# Side chains at the interface of a minibinder and TATA-box-binding protein 1

A phenylalanine on a loop-flanked strand of *Entamoeba histolytica* TATA-box-binding protein 1 marks the spot where both ends of a 67-residue, two-helix minibinder meet their target. From there the site runs across a largely nonpolar sheet bordered by charged residues.

Target sequence: MSTPGDFSLSPFILGGAVDPRSMSQLGNICHADYMSTSTESQERSLNNPNDTHPEIVNVVSTFQLGVKLELRKIVQKARNAEYNPKRFAGAIMRISSPKSTALIFQTGKIVCTGTRSIEESKIASKKYAKIIKKIGYPIHYSNFNVQNIVGSCDVKFQIALRTLVDSYLAFCQYEPEVFPGLVYRMASPKVTLLVFSTGKVVLTGAKDEESLNLAYKNIYPILLANRKEDISNQ

Starting binder: SLEEKMRQLREVLKEIFEELIEELLERLGEDARTPKKRRQNKREFRKIFKGFIRRLVGKNRDDLAQM

Modelled complex:
Amino acid sequence: MSTPGDFSLSPFILGGAVDPRSMSQLGNICHADYMSTSTESQERSLNNPNDTHPEIVNVVSTFQLGVKLELRKIVQKARNAEYNPKRFAGAIMRISSPKSTALIFQTGKIVCTGTRSIEESKIASKKYAKIIKKIGYPIHYSNFNVQNIVGSCDVKFQIALRTLVDSYLAFCQYEPEVFPGLVYRMASPKVTLLVFSTGKVVLTGAKDEESLNLAYKNIYPILLANRKEDISNQ
Amino acid sequence: SLEEKMRQLREVLKEIFEELIEELLERLGEDARTPKKRRQNKREFRKIFKGFIRRLVGKNRDDLAQM
């Protein structure tokens, strides 16, 4: 029993993202036939997405304090804040633990960036809220939402990007004269992946950790099917 | 104007994302080793994050309009 991998029905993904032969649907239901064919115990860890998953590099989230803020007052009372309205209408505040940067609007909306997990983003957001409360504002913390997760991983084998793009033309952009990586726009889940011939992968656009991990689970058999032999890559 | 405030937010987010891009370049290793590859990677990362930045700026439109 698996949760369906298609978490998004946004207009962004309808334009060719739902291919009947898409690995996202087969990956959830037909996963067993991919894993069972080798039966070599050494390859189990390579074919088991639970043993490898993307490392979160950056989380962007937003939340509300429910109160109007005087940004000059905030920068006067907080050492870690700056406010230059000629350059930006909001204030910028930083904390070191979790390391993050917050954009603070006079409406009480805050954008939190730079954290390495959703938990860290929640912790950081509450610390920013507490700082504003200590300055003297009657805050009401609400509407915490993850807006983007950027992840990174290394599958540790080389990938024939040309053959990959030829098999998945609707999802891929590959122009090595412009950008050496392959851009894969996955529809289910709605995630953009940057795939490099060395096996490096960057993922962006996920809004929860489940989507980040599912995108990796769905792309992994595609990458493996296009694995280069090290000797043939001379 | 609202358009100017949205542009300013976009520029601040671009600057913040330059730190992320530098970390991604470090993680790419050989794929970003040469100056040419580094420039190509930066340009593509900026293009991809530009879409997210635009959507995030849009989600803050009402907040900017009240300034």

All structures and effects on binding here are computed predictions, plausible but unmeasured. Each trial makes one replacement in the incumbent, the best design so far.

## 1. Glutamate in place of Asp62

All told, the variant with glutamate in place of Asp62 is predicted to bind the target about as before. Neither acid makes a lasting target contact from this position on helix 2, so the extra length has little to act on. Asp62 stays.

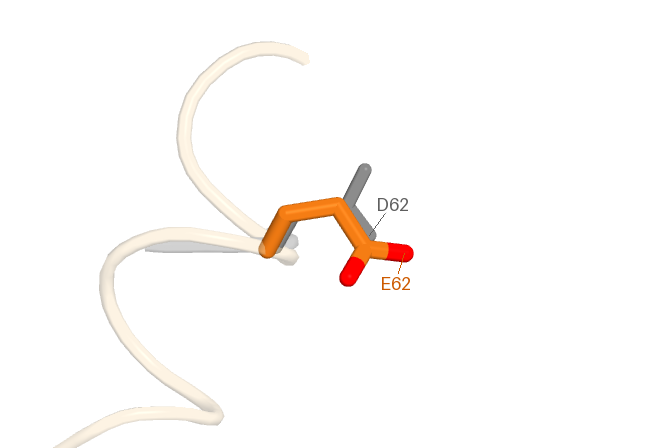
Glutamate (orange) in place of Asp62 (gray), with no target residue, otherwise blue, near enough to draw. Throughout, dashed lines are the polar contacts of just the one model drawn; some don't hold up in repeat predictions, and the text doesn't count them.

## 2. Histidine in place of Phe17

As a variant of the incumbent, the design with histidine in place of Phe17 is modelled as a comparable binder. Phenylalanine on helix 1 rests against target Val60, while the more polar histidine finds no consistent partner. That contact appears dispensable, but the replacement is not adopted.

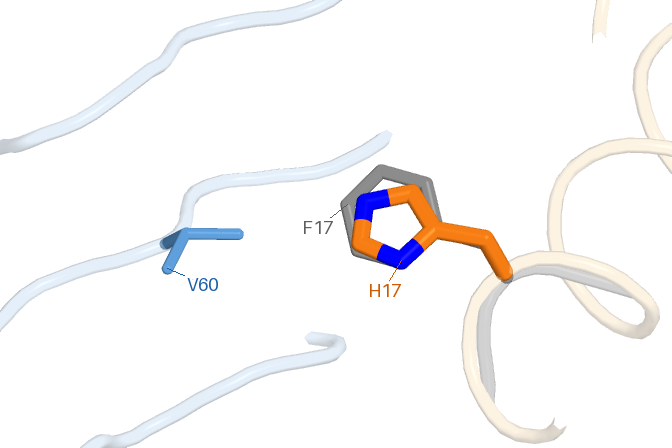
Histidine in place of Phe17, beside target Val60.

## 3. Glycine in place of Asn60

Introduced into the binder, glycine in place of Asn60 roughly conserves predicted affinity. Asparagine on helix 2 lies against target Phe105 and Lys109 and hydrogen-bonds to the lysine, which glycine only grazes. The bond may therefore bring little net benefit. The incumbent stands.

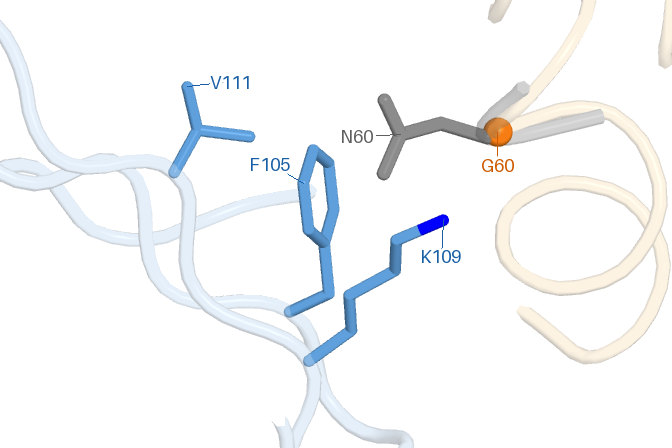
Glycine in place of Asn60, with target Phe105, Lys109 and Val111.

## 4. Asparagine in place of Phe52

Overall, the variant with asparagine in place of Phe52 is predicted to bind more weakly. The ring on helix 2 covers target Val60, Gln147 and Asn148, whereas asparagine hydrogen-bonds to target Thr204. A small polar group probably cannot repay the lost burial, and Phe52 is kept.

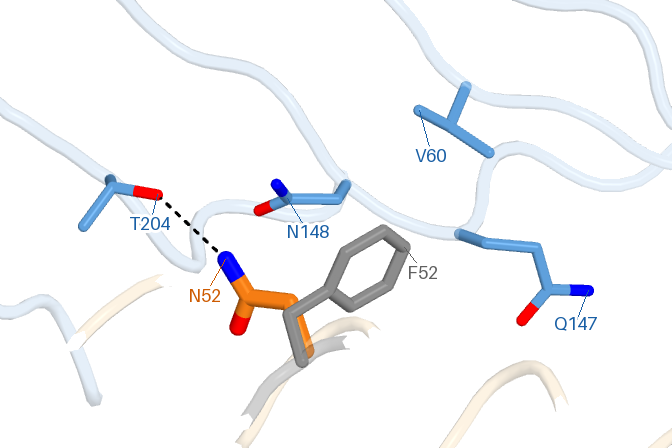
Asparagine in place of Phe52, with target Val60, Gln147, Asn148 and Thr204.

## 5. Aspartate in place of Glu23

Set against the incumbent, aspartate in place of Glu23 makes an about equally effective binder in the model. The shorter acid on helix 1 loses touch with target Val57 but keeps the salt bridge to target Arg116, which may be enough. Glu23 remains.

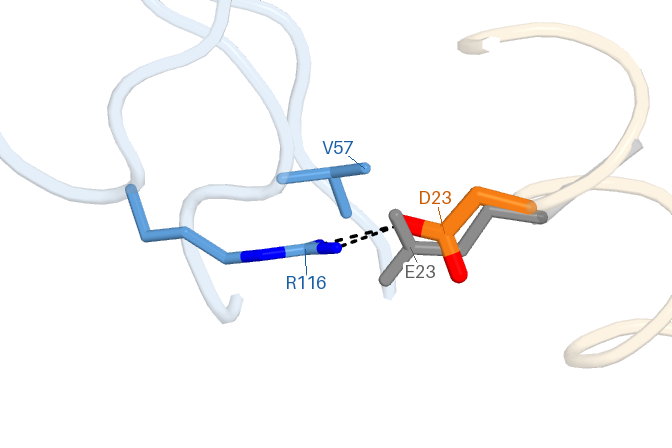
Aspartate in place of Glu23, near target Val57 and Arg116.

## 6. Leucine in place of Asp63

Once in the binder, leucine in place of Asp63 compromises predicted affinity. Aspartate, late in helix 2, hydrogen-bonds to target Thr107 and forms a salt bridge with target Lys109. Leucine can do neither, a likely cause, although the variant cannot be reliably placed on the target. Asp63 stays.

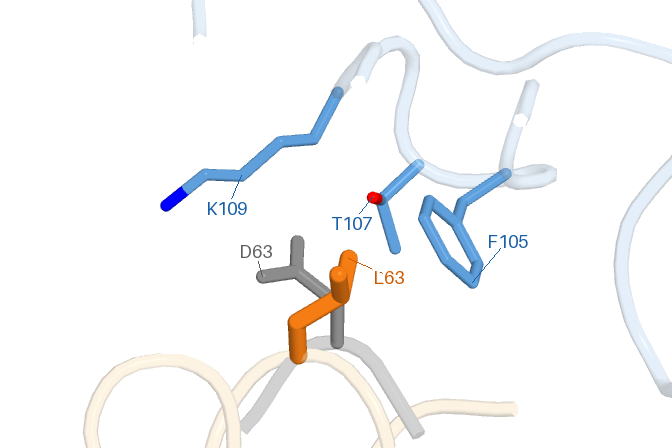
Leucine in place of Asp63, with target Phe105, Thr107 and Lys109.

## 7. Aspartate in place of Leu13

All told, the variant with aspartate in place of Leu13 is expected to bind more weakly. Leucine on helix 1 meets target Leu103 on the sheet. The new arrangement is uncertain, but stripping water from a charge against this nonpolar surface would presumably be costly. Leu13 is retained.

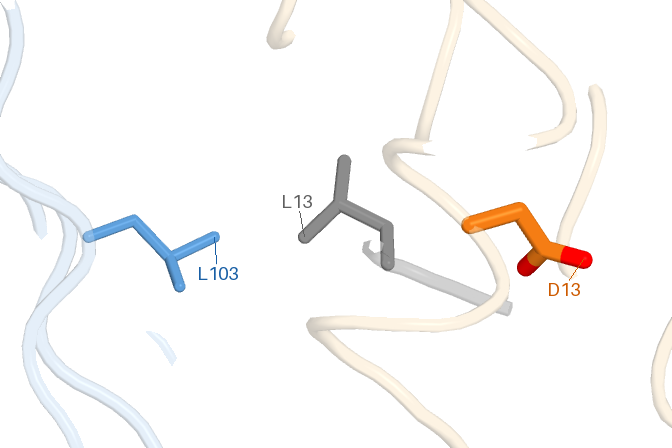
Aspartate in place of Leu13, beside target Leu103.

## 8. Tyrosine in place of Glu15

As a variant of the incumbent, the design with tyrosine in place of Glu15 is a similar binder by prediction. Helix 1 gives up a salt bridge to target Arg87, and the ring merely brushes target Arg94. The bridge seems optional, though new contacts elsewhere may compensate. Glu15 remains.

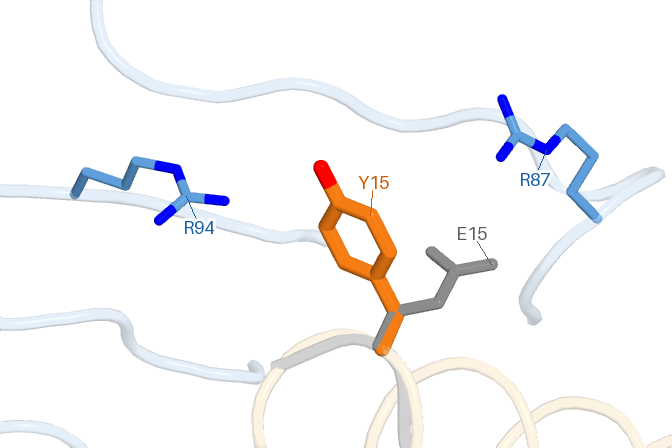
Tyrosine in place of Glu15, with target Arg87 and Arg94.

## 9. Tyrosine in place of Leu28

Introduced into the binder, tyrosine in place of Leu28 lowers computed affinity. At the end of helix 1, leucine sits against target Phe196 and makes a backbone hydrogen bond to target Lys200. Tyrosine may be too bulky, but no dependable model of the complex confirms this. Leu28 stays.

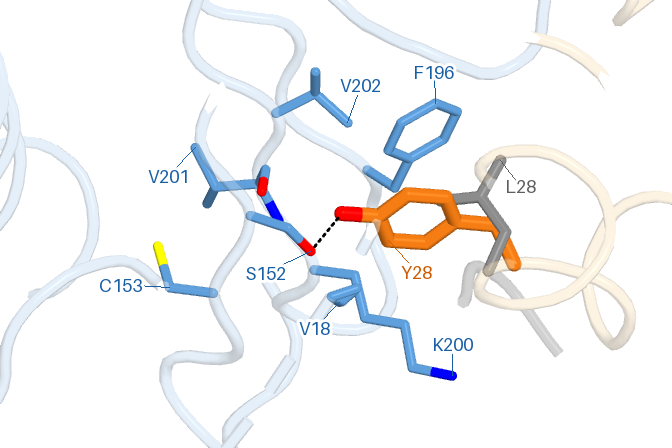
Tyrosine in place of Leu28, among target residues including Phe196, Lys200 and Val202.

## 10. Threonine in place of Glu44

Overall, the variant with threonine in place of Glu44 is predicted to bind far more strongly, and it becomes the incumbent. Both side chains touch target Phe179 from helix 2, and binder Glu15 loses its bridge to target Arg87, so the contacts do not explain the gain. Possibly a small neutral residue is easier to bury beside the ring than a carboxylate.

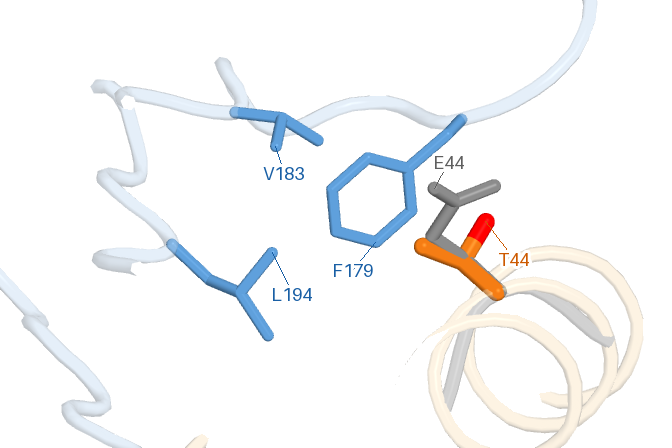
Threonine in place of Glu44, with target Phe179, Val183 and Leu194.

## 11. Tryptophan in place of Val12

Against the new incumbent, tryptophan in place of Val12 makes a far weaker binder in the model. Valine on helix 1 fits against target Phe88 and Leu103; tryptophan keeps the former but trades the latter for target Ile92. Binder Phe17, Asp63 and Gln66 also lose contacts, suggesting that the large ring disturbs how both helices sit. Val12 is kept.

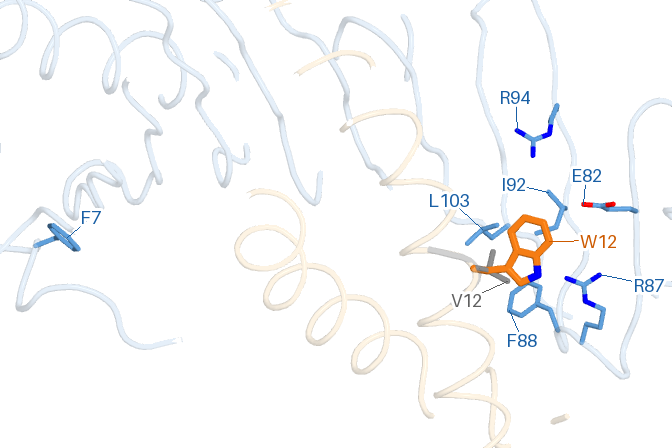
Tryptophan in place of Val12, among target residues including Phe88, Ile92 and Leu103.

## 12. Valine in place of Asn41

Brought into the binder, valine in place of Asn41 improves predicted affinity. Asparagine on helix 2 only skims target Phe179, Pro180 and Phe196, while valine settles against the first two. A nonpolar side chain probably suits these rings better than an amide does. Val41 joins Thr44 in the incumbent.

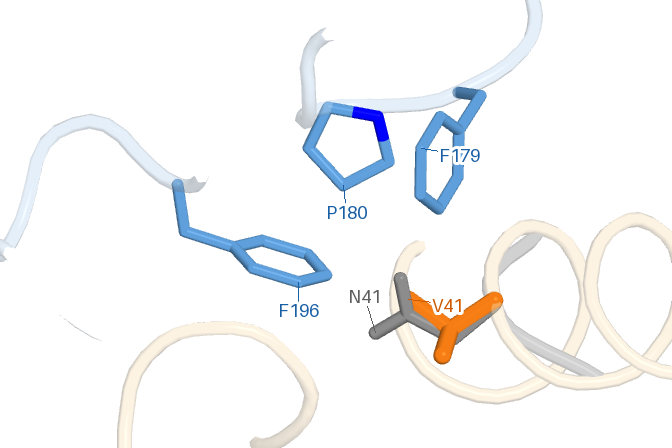
Valine in place of Asn41, with target Phe179, Pro180 and Phe196.

## 13. Leucine in place of Asn60

All told, the variant with leucine in place of Asn60 is predicted to bind more strongly, and it is carried forward. Leucine stays against target Phe105 and Lys109 and also reaches target Val111, while binder positions 59 and 60 lose their hydrogen bonds to that lysine. Since glycine here changes little, added nonpolar contact is a likelier cause than removal of the amide.

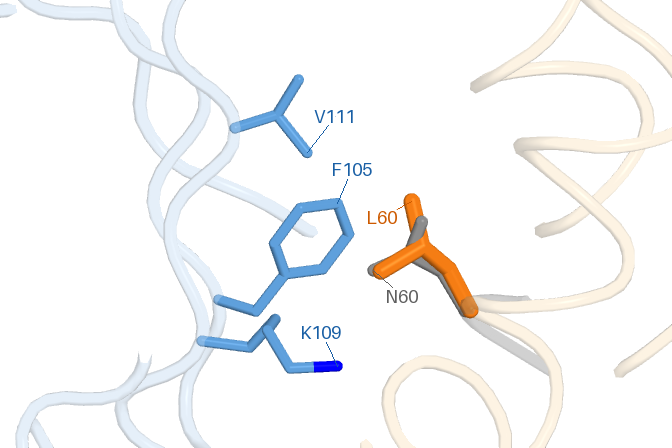
Leucine in place of Asn60, with target Phe105, Lys109 and Val111.

## 14. Arginine in place of Glu19

As a variant of the incumbent, the design with arginine in place of Glu19 is modelled as about equally effective. Glutamate on helix 1 has no stable target partner, and arginine brings a like charge near target Lys99. Water and side-chain flexibility may soften the repulsion. Glu19 stays.

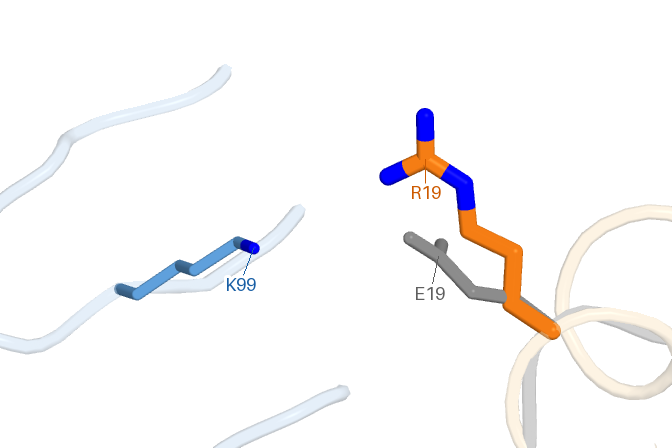
Arginine in place of Glu19, near target Lys99.

## 15. Alanine in place of Leu9

Introduced into the binder, alanine in place of Leu9 probably compromises predicted affinity. Leucine on helix 1 spans target Phe88 and Phe105, but alanine reaches only the first. Poorer coverage of the rings could account for a loss, though contacts also shift elsewhere. Leu9 is retained.

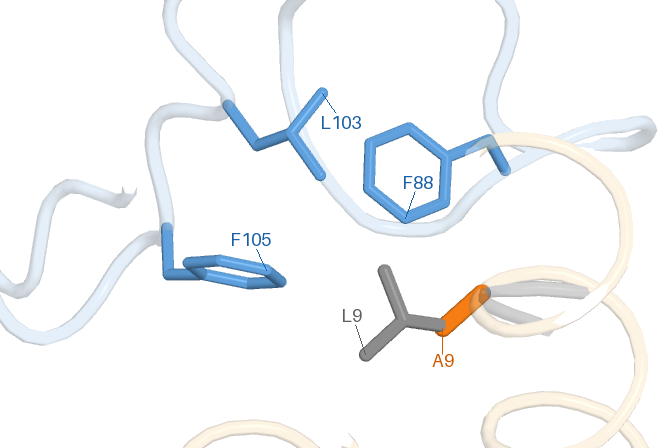
Alanine in place of Leu9, with target Phe88, Leu103 and Phe105.

## 16. Glutamate in place of Gln66

On balance, the variant with glutamate in place of Gln66 is expected to bind much as the incumbent does. At the end of helix 2, a hydrogen bond to target Lys68 becomes a salt bridge, while contacts with target Gln106 and Thr107 persist. Pairing charges at the rim apparently adds little, and Gln66 remains.

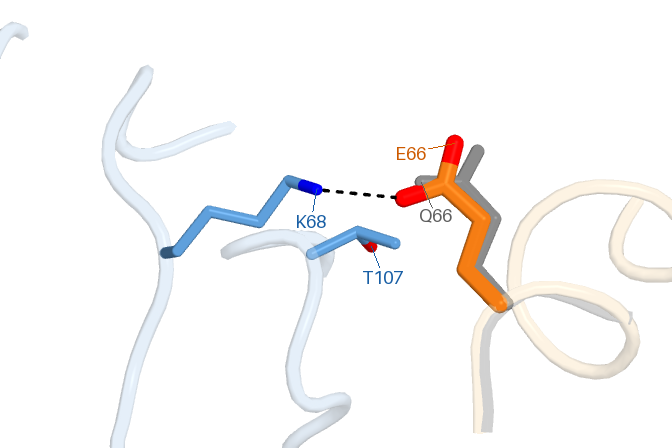
Glutamate in place of Gln66, with target Lys68 and Thr107.

## 17. Glutamate in place of Ile48

Compared with the incumbent, glutamate in place of Ile48 makes a weaker binder by prediction. Isoleucine on helix 2 lies against target Leu194, whereas glutamate pairs with target Arg185. The salt bridge presumably fails to offset the lost packing and a charge over the nonpolar sheet. Ile48 stays.

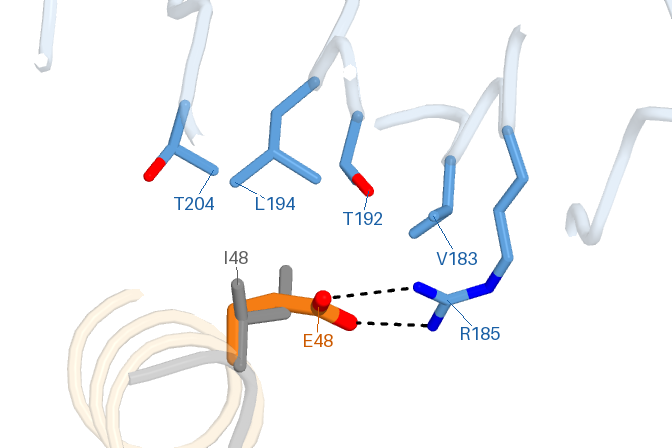
Glutamate in place of Ile48, among target residues including Arg185 and Leu194.

## What this target wants

The best design carries threonine in place of Glu44, valine in place of Asn41 and leucine in place of Asn60. Its interface is confidently modelled, and it is predicted to bind far more strongly than the starting design.

Final binder: SLEEKMRQLREVLKEIFEELIEELLERLGEDARTPKKRRQVKRTFRKIFKGFIRRLVGKLRDDLAQM

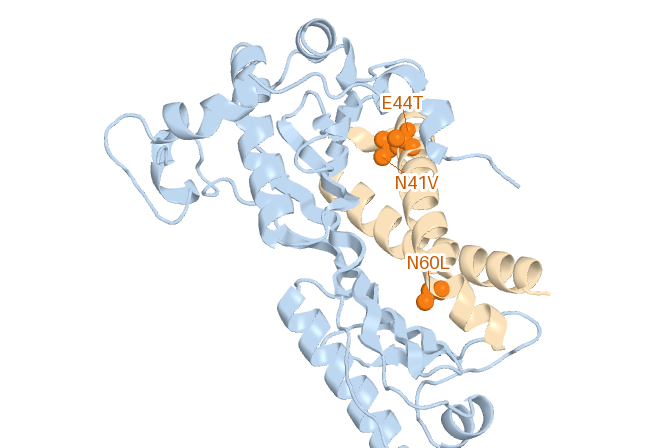
The final complex, with the target pale blue, the binder pale orange and the replaced side chains as orange spheres.

The predictions favor well-fitted nonpolar side chains along both binder helices. Val12, Leu13, Leu28, Ile48, Phe52 and probably Leu9 appear to carry the interface. Compact, uncharged residues at binder positions 41 and 44 suit the loop around target Phe179, and leucine at binder position 60 suits target Phe105 and Val111. The polar residue with the best case for keeping is binder Asp63, facing target Thr107 and Lys109. Binder positions 15, 17, 19, 23, 62 and 66 tolerate the replacements tried.

The predictions disfavor acids at binder positions 13, 44 and 48, large aromatics at 12 and 28, a small polar residue at 52 and probably a shortened side chain at 9. Where a replacement trades nonpolar packing for a new hydrogen bond or salt bridge, as at 52 and 48, they favor keeping the packing.